# Side-chain replacements in a minibinder against a Type VI secretion protein

The target is a Type VI secretion protein with this sequence: MGSPVSLKGHMHVCPKVDPGPRPHIGGPVISTQQSFVTVDGIPIATVGDTCICTGVPTNDGIASGSTIANINGKSIARQGDPCDHGGKLTQGVPWLTFE

The starting minibinder has this sequence: RSRVVPVLEGNTYRFFDEKDAKRRTLEVRLPTPVSDWRISIEMSSDGNTVRFTASSKDGESIDMKFRWPPPQ

Co-folded model of the target and the binder:
């Protein structure tokens, strides 16, 4: 069973809190490494792509994705896939799933 | 019942629902002519699942299995 594919601009949540306290919160995927595959003109996200954490100046990244689907060895990222700071992607294309 | 339709235009494969070809489109744009790539497209019998694989002589690769699921 596949999961909805995530795109540039799709949101993640980040549970991390820096000293202060400074919650990271989450934010959108802002940088995508591949330009081959788009959905309605928007690039799909892969492992290693950069996400904003709006509460801090430090960016997050997509940590893992599909074990099957990849572009140049970078796994395709889907809703629910984990990010480097311990959060996850919360948004995907509901009509298009990747395994 | 909608089916996913593949179309090749130049170096770009488009996959879309035949009843809604203007939106809900997945595109694979190859940066070099199609003849530089070894491409395989397998469609499920119900027409809503696609396996797309592509590899170039320069070592670039795409391997995807994707589906237009009906609404639940």
């Amino acid at each position: 069973m596949g999961s909805p594919v995530s795109l540039k601009g799709h949101m993640h949540v980040c549970p991390k809190v820096d000293p202060g306290p400074r919650p990271h919160i989450g934010g959108p995927v802002i940088s995508t490494q591949q330009s081959f595959v788009t959905v309605d003109g928007i690039p799909i996200a892969t492992v290693g792509d950069t996400c904003i954490c709006t509460g801090v100046p430090t960016n997050d990244g997509i940590a893992s994705g599909s074990t099957i689907a990849n572009i140049n060895g970078k796994s395709i990222a889907r809703q629910g896939d984990p990010c480097d700071h311990g959060g996850k992607l919360t948004q995907g294309v509901p009509w298009l799933t990747f395994e | 019942r909608s089916r996913v339709v593949p179309v090749l235009e130049g170096n770009t494969y488009r996959f879309f629902d035949e009843k809604d070809a203007k939106r809900r489109t997945l595109e694979v744009r190859l940066p070099t002519p199609v003849s530089d790539w070894r491409i395989s497209i397998e469609m499920s019998s119900d027409g809503n699942t696609v396996r797309f694989t592509a590899s170039s002589k320069d070592g670039e690769s795409i391997d995807m299995k994707f589906r237009w699921p009906p609404p639940q």

All structures and binding outcomes here are computed predictions, and none comes from an assay.

## Binder strands 3 and 6 and the loop beside target D40

The first candidate, F66Y, leaves predicted affinity essentially unchanged. On binder strand 6, tyrosine rests against target L96 and F98 just as phenylalanine does. The added hydroxyl finds no hydrogen-bond partner on the target, and F66 stays.

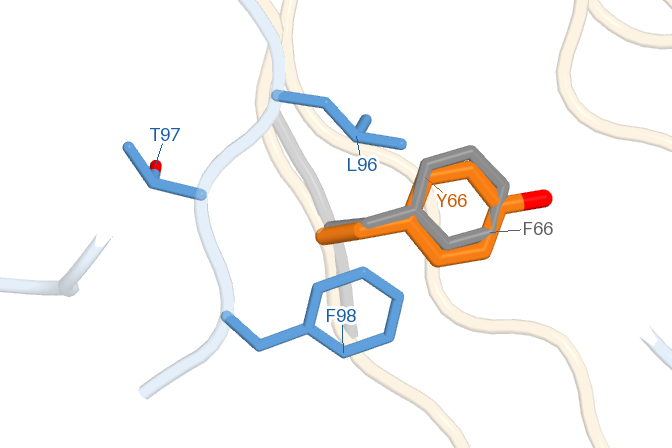
F66Y is shown with the old side chain in gray, the new one in orange, and target L96, T97 and F98 in blue. Each close-up shows one of several predicted models, with close polar atoms joined by dashes; the text goes by what most predictions agree on, which may be fewer bonds.

The combination E27I/R29A/F66V is neither favored nor disfavored by the calculation and is set aside. Positions 27 and 29 on binder strand 3 keep their backbone hydrogen bonds to target T38 and F36, and the smaller V66 still reaches target L96 and F98. Strands pair through main-chain atoms, which may explain the tolerance.

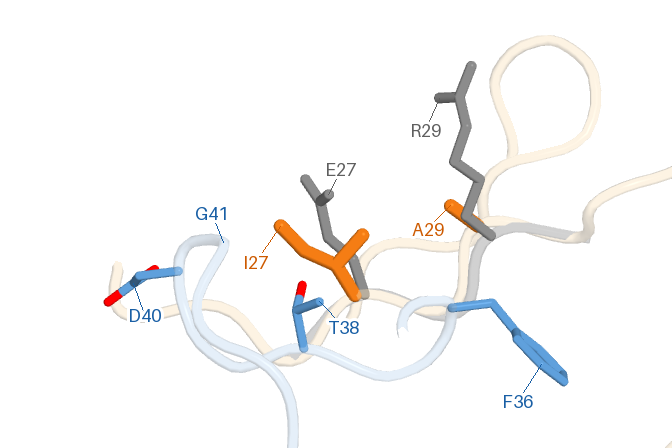
E27I and R29A appear with target F36, T38, D40 and G41.

R24K/L26N/E60Q is expected to reduce affinity sharply. Binder L26 lies against target V37, L96 and F98, whereas asparagine reaches only L96. K24 trades arginine's contacts with target W95 and D40 for a salt bridge to D40, Q60 largely withdraws from target F36 and N72, and binder T25 loses its hydrogen bonds to D40. A polar amide in a hydrophobic patch is a plausible cause, but the replacements cannot be judged separately.

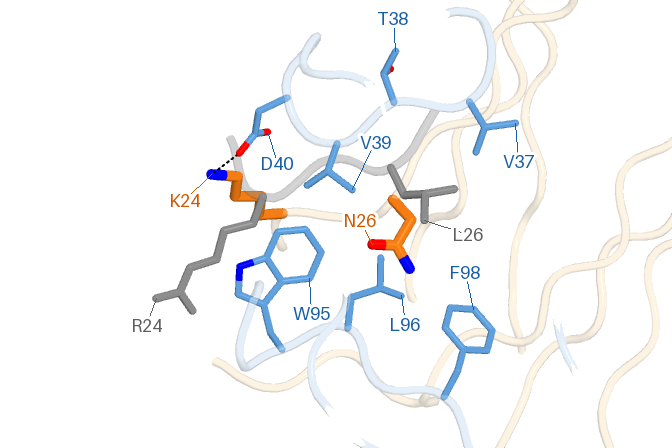
L26N and R24K are drawn with target V37, D40, W95, L96 and F98.

With S61V, computed affinity holds steady. Either residue on binder strand 6 hydrogen-bonds to target N72 through its backbone, so the serine hydroxyl seems dispensable there.

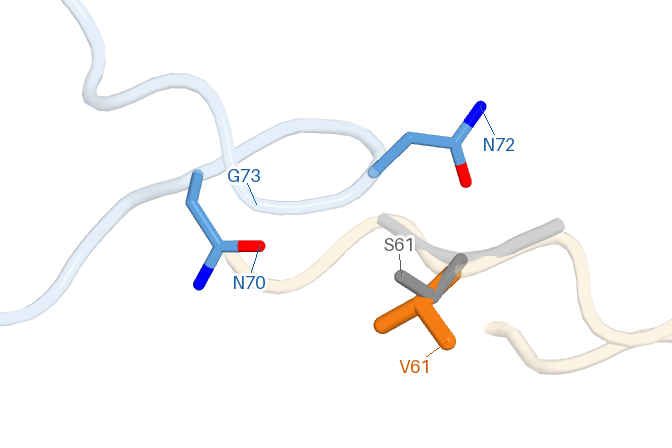
S61V is shown beside target N70, N72 and G73.

T25V is likewise computed to be neutral. This binder loop residue holds target D40 with its backbone, and exchanging the hydroxyl for a methyl group preserves those bonds. The starting sequence remains the best design so far.

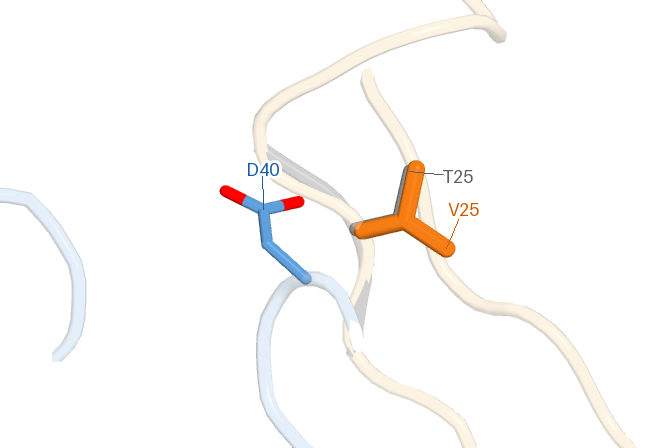
T25V appears next to target D40.

## The margins near target W95, N72 and D40

P69I is expected to enhance affinity. In the binder loop after strand 6, proline only grazes target W95, while isoleucine forms a backbone hydrogen bond with it and lies against both W95 and T97. Binder R67 also gains a hydrogen bond to target T97. Isoleucine has the backbone NH that proline lacks, so it probably extends the strand pairing while adding nonpolar contact. This candidate becomes the best design so far.

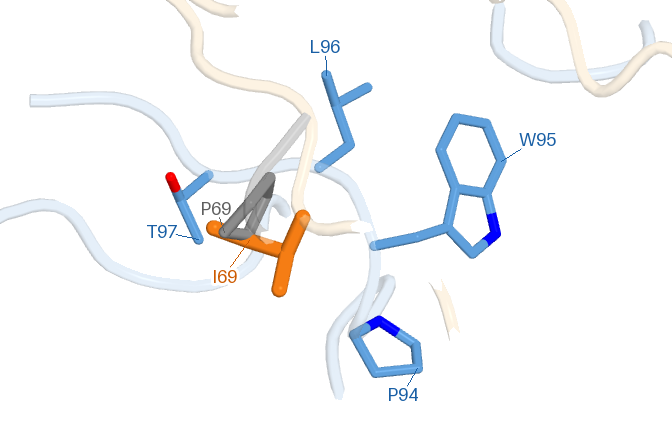
P69I is shown with target P94, W95, L96 and T97.

Adding G59L makes no appreciable difference to predicted binding. Like glycine, leucine at this position on binder strand 6 hardly meets target N72, so its extra bulk has little to engage.

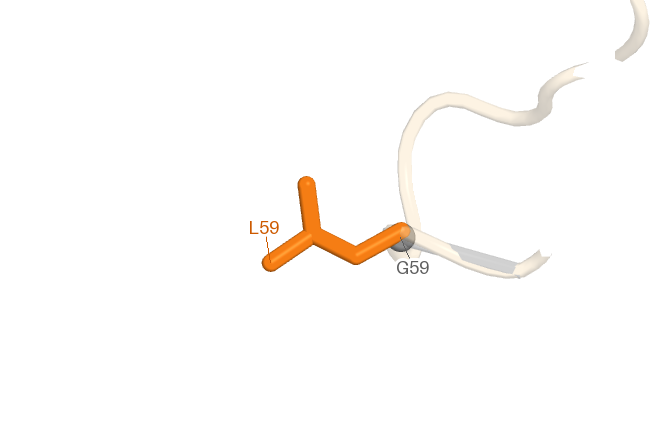
G59L is shown with no target residue close enough to be drawn.

The calculation is also indifferent to R24L. In the binder loop, arginine leans on target W95, and leucine meets L96 instead. Binder T25 gains contact with target D40, but binder L26 loses touch with target V37 and L96, so gains and losses may cancel.

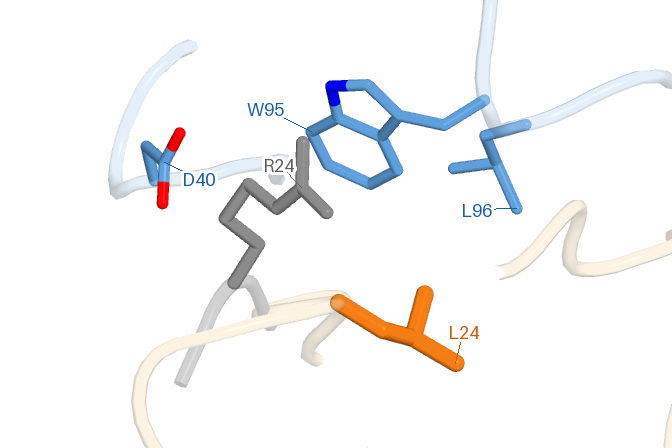
R24L appears with target D40, W95 and L96.

E27I, now on its own, is expected to leave affinity where it is. The backbone bond to target T38 persists, and binder R24 and L26 pick up contacts with target D40 and V39, respectively, to no evident benefit. A negative charge seems unnecessary at position 27.

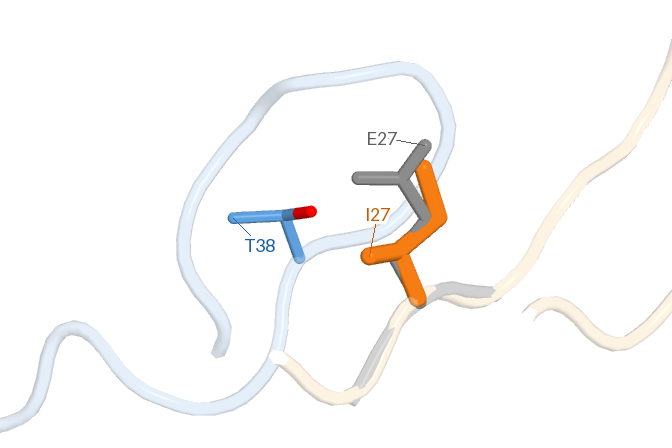
E27I is drawn beside target T38.

G59M is computed to have little effect. Even a long, flexible methionine only skims target N72, which suggests, as leucine does, that binder position 59 lies outside the useful interface. P69I is still the only replacement carried forward.

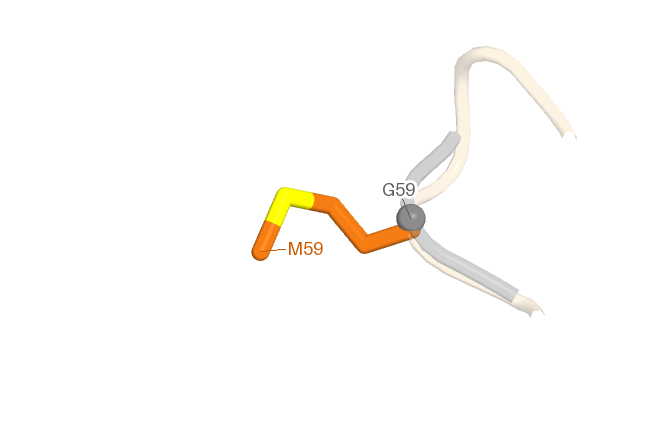
G59M appears without any target residue near enough to draw.

## Along target T97 and E99, and around D40

For R67N, the calculation shows no clear preference, and arginine stays. Both residues on binder strand 6 pair with the backbone of target T97. Asparagine adds a side-chain hydrogen bond to T97, but another bond from the binder backbone to that residue disappears, perhaps making an even exchange.

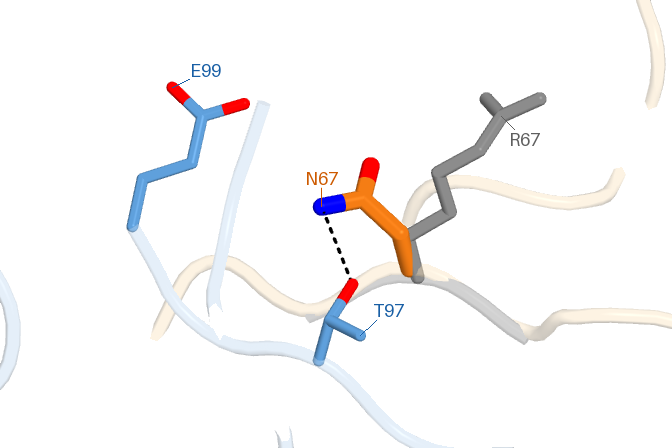
R67N is shown with target T97 and E99.

T25Y yields about the same predicted affinity and is not kept. Tyrosine retains the loop's backbone bonds to target D40 and also rests against that residue, but the added contact apparently contributes little.

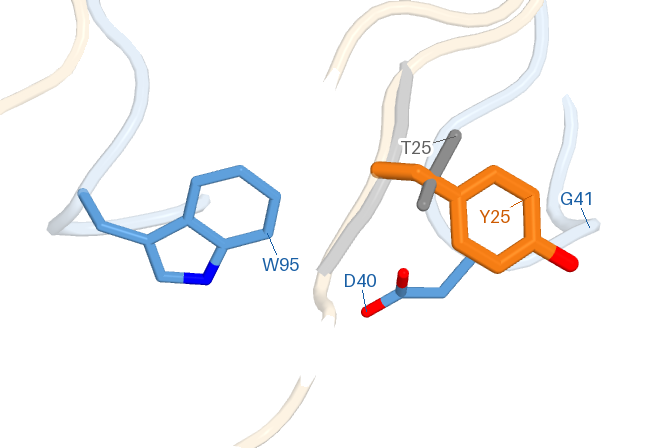
T25Y is drawn with target D40, G41 and W95.

K65P is favored by the calculation. Lysine on binder strand 6 engages target E99 through a salt bridge, a backbone hydrogen bond and packing. Proline gives all of this up and settles against target I68 and A69, while binder L26 loses contact with target V37 and F98.

Proline often disrupts strands, but here its nonpolar contact and restricted backbone may outweigh the losses, particularly as salt bridges exposed to water are often weak. K65P joins P69I in the best design so far.

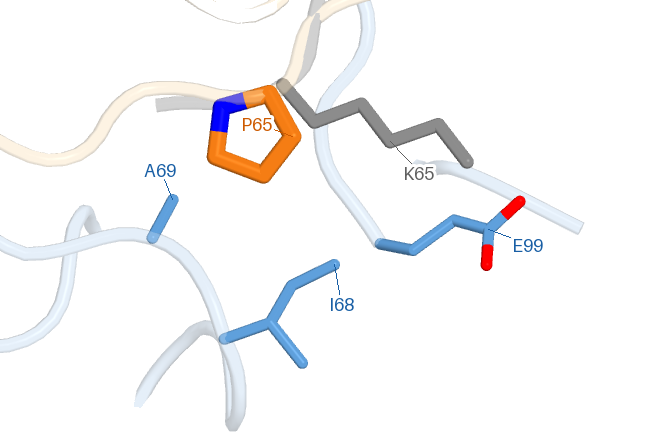
K65P appears with target I68, A69 and E99.

## The paired strands and the hydrophobic surface around target V37

T25K/R29E/I62V is computed to be favorable. K25 keeps the backbone bonds to target D40 and now lies against it, E29 maintains the pairing with target F36, and V62 touches target F36 and I71 as isoleucine does. Binder V28 and E60 also gain contact with target F36 and N72, respectively.

A positive charge near D40 could help, as could a closer fit around the smaller valine. Packing on D40 is unlikely to be the whole reason, since Y25 provides that too. No single replacement can be credited, and all three enter the best design so far.

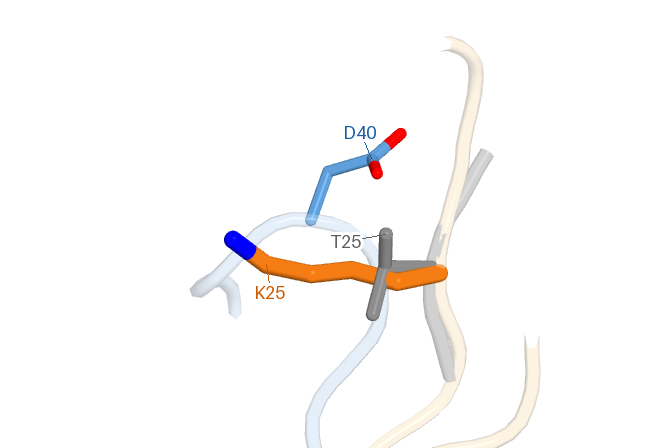
T25K is shown next to target D40.

The calculation strongly disfavors R24K/L26Q/D63N. Beforehand, binder R24 and L26 rest on target W95 and L96, and binder D63 pairs with the backbone of target N70. The candidate cannot be placed reliably on the target, so its new contacts are unknown. A polar residue at position 26 is again a suspect, though R24K accompanies it both times and may share responsibility.

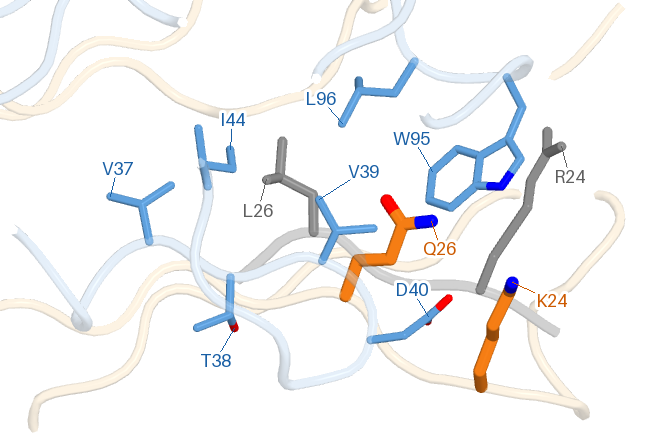
L26Q and R24K are laid onto the earlier design's pose, with target residues including V37, D40, W95 and L96.

M64F/R67I/W68L, all on binder strand 6, is expected to reduce affinity greatly. F64 meets target V37, I76 and F98 as methionine does, I67 keeps the backbone bond to target T97, and L68 retains target W95 while adding L96. Elsewhere, binder V62 loses target I71, and binder K25 exchanges packing for a salt bridge with target D40. These contacts do not readily explain so large a drop. A rigid ring may fit position 64 poorly, or leucine may cover less surface than tryptophan, but neither is tested alone.

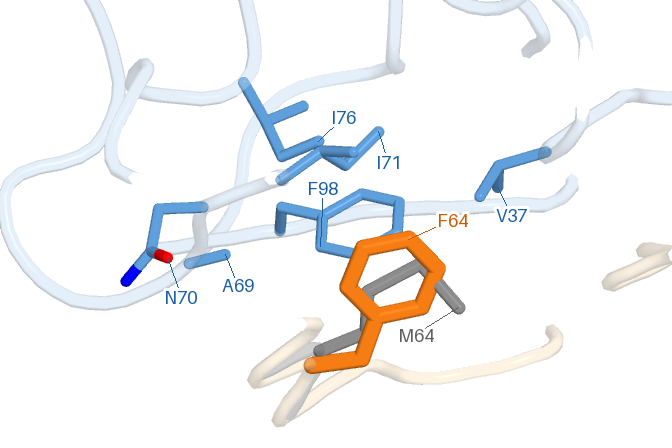
M64F is drawn among target V37, A69, N70, I71, I76 and F98.

E27G is computed to be unfavorable. The backbone bond to target T38 survives, although binder K25 no longer rests against target D40. Because isoleucine is tolerated here, the lost charge is an unlikely cause. More probably, glycine's flexibility makes binder strand 3 less ready to pair. E27 stays.

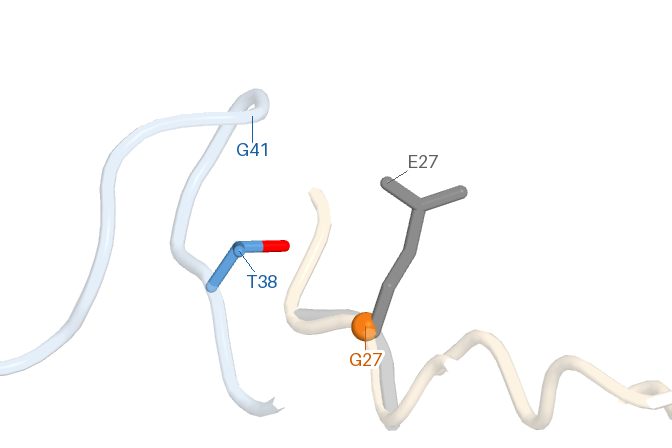
E27G appears with target T38 and G41.

K25L/D63P/R67E is heavily disfavored by the calculation. The original residues make backbone hydrogen bonds to target D40, N70 and T97, respectively, and the candidate has no dependable bound model to compare. Proline at 63 removes a backbone NH and could break the pairing with N70, but the loss of positive charge at 25 and 67 may also matter.

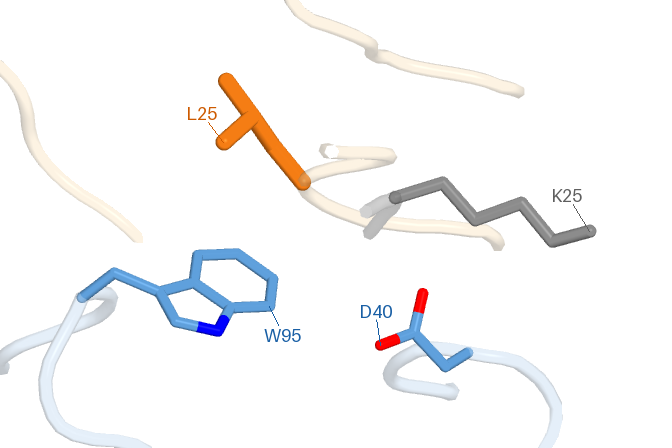
K25L is laid onto the earlier design's pose beside target D40 and W95.

## The interface as a whole

The best design overall carries T25K/R29E/I62V/K65P/I69P's counterpart in none of the rejected candidates' additions: its only differences from the start are T25K/R29E/I62V/K65P/P69I. It is strongly favored over the start by the calculation, and its interface is predicted with confidence.

Its sequence is: RSRVVPVLEGNTYRFFDEKDAKRRKLEVELPTPVSDWRISIEMSSDGNTVRFTASSKDGESVDMPFRWIPPQ

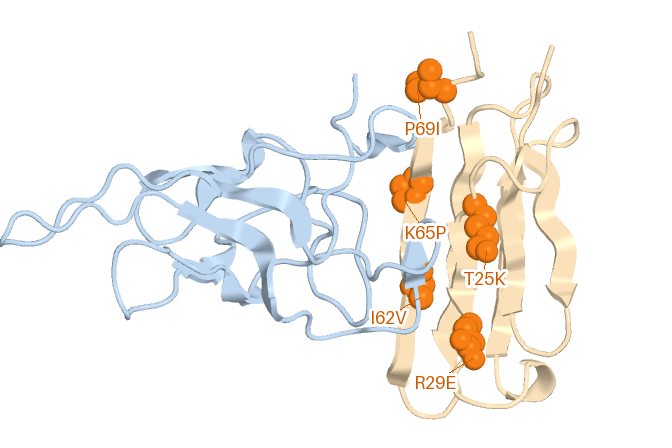
The whole complex shows the target in pale blue and the binder in pale orange, with side chains that differ from the start as orange spheres.

The predictions favor a binder that pairs with this target's backbone along two stretches. Binder positions 25, 27 and 29 bond to target D40, T38 and F36, while positions 61, 63, 67 and 69 bond to target N72, N70, T97 and W95. Several of these accept varied side chains, so a backbone able to pair seems to matter most. Isoleucine is preferred to proline at 69, and K25, E29 and V62 are favored as a set.

Between these stretches, the favored design covers the target's hydrophobic surface with nonpolar side chains. Binder L26 and F66 meet target L96, binder V28 and V62 meet target F36, binder M64 meets target V37, I76 and F98, and binder W68 and I69 meet target W95. At position 65, proline against target I68 and A69 is preferred to a salt-bridging lysine.

The predictions argue against glycine at 27 and show no reward for added bulk at 59. With less certainty, because these replacements come in groups, they also argue against polar residues at 26, proline at 63, and the combination M64F/R67I/W68L.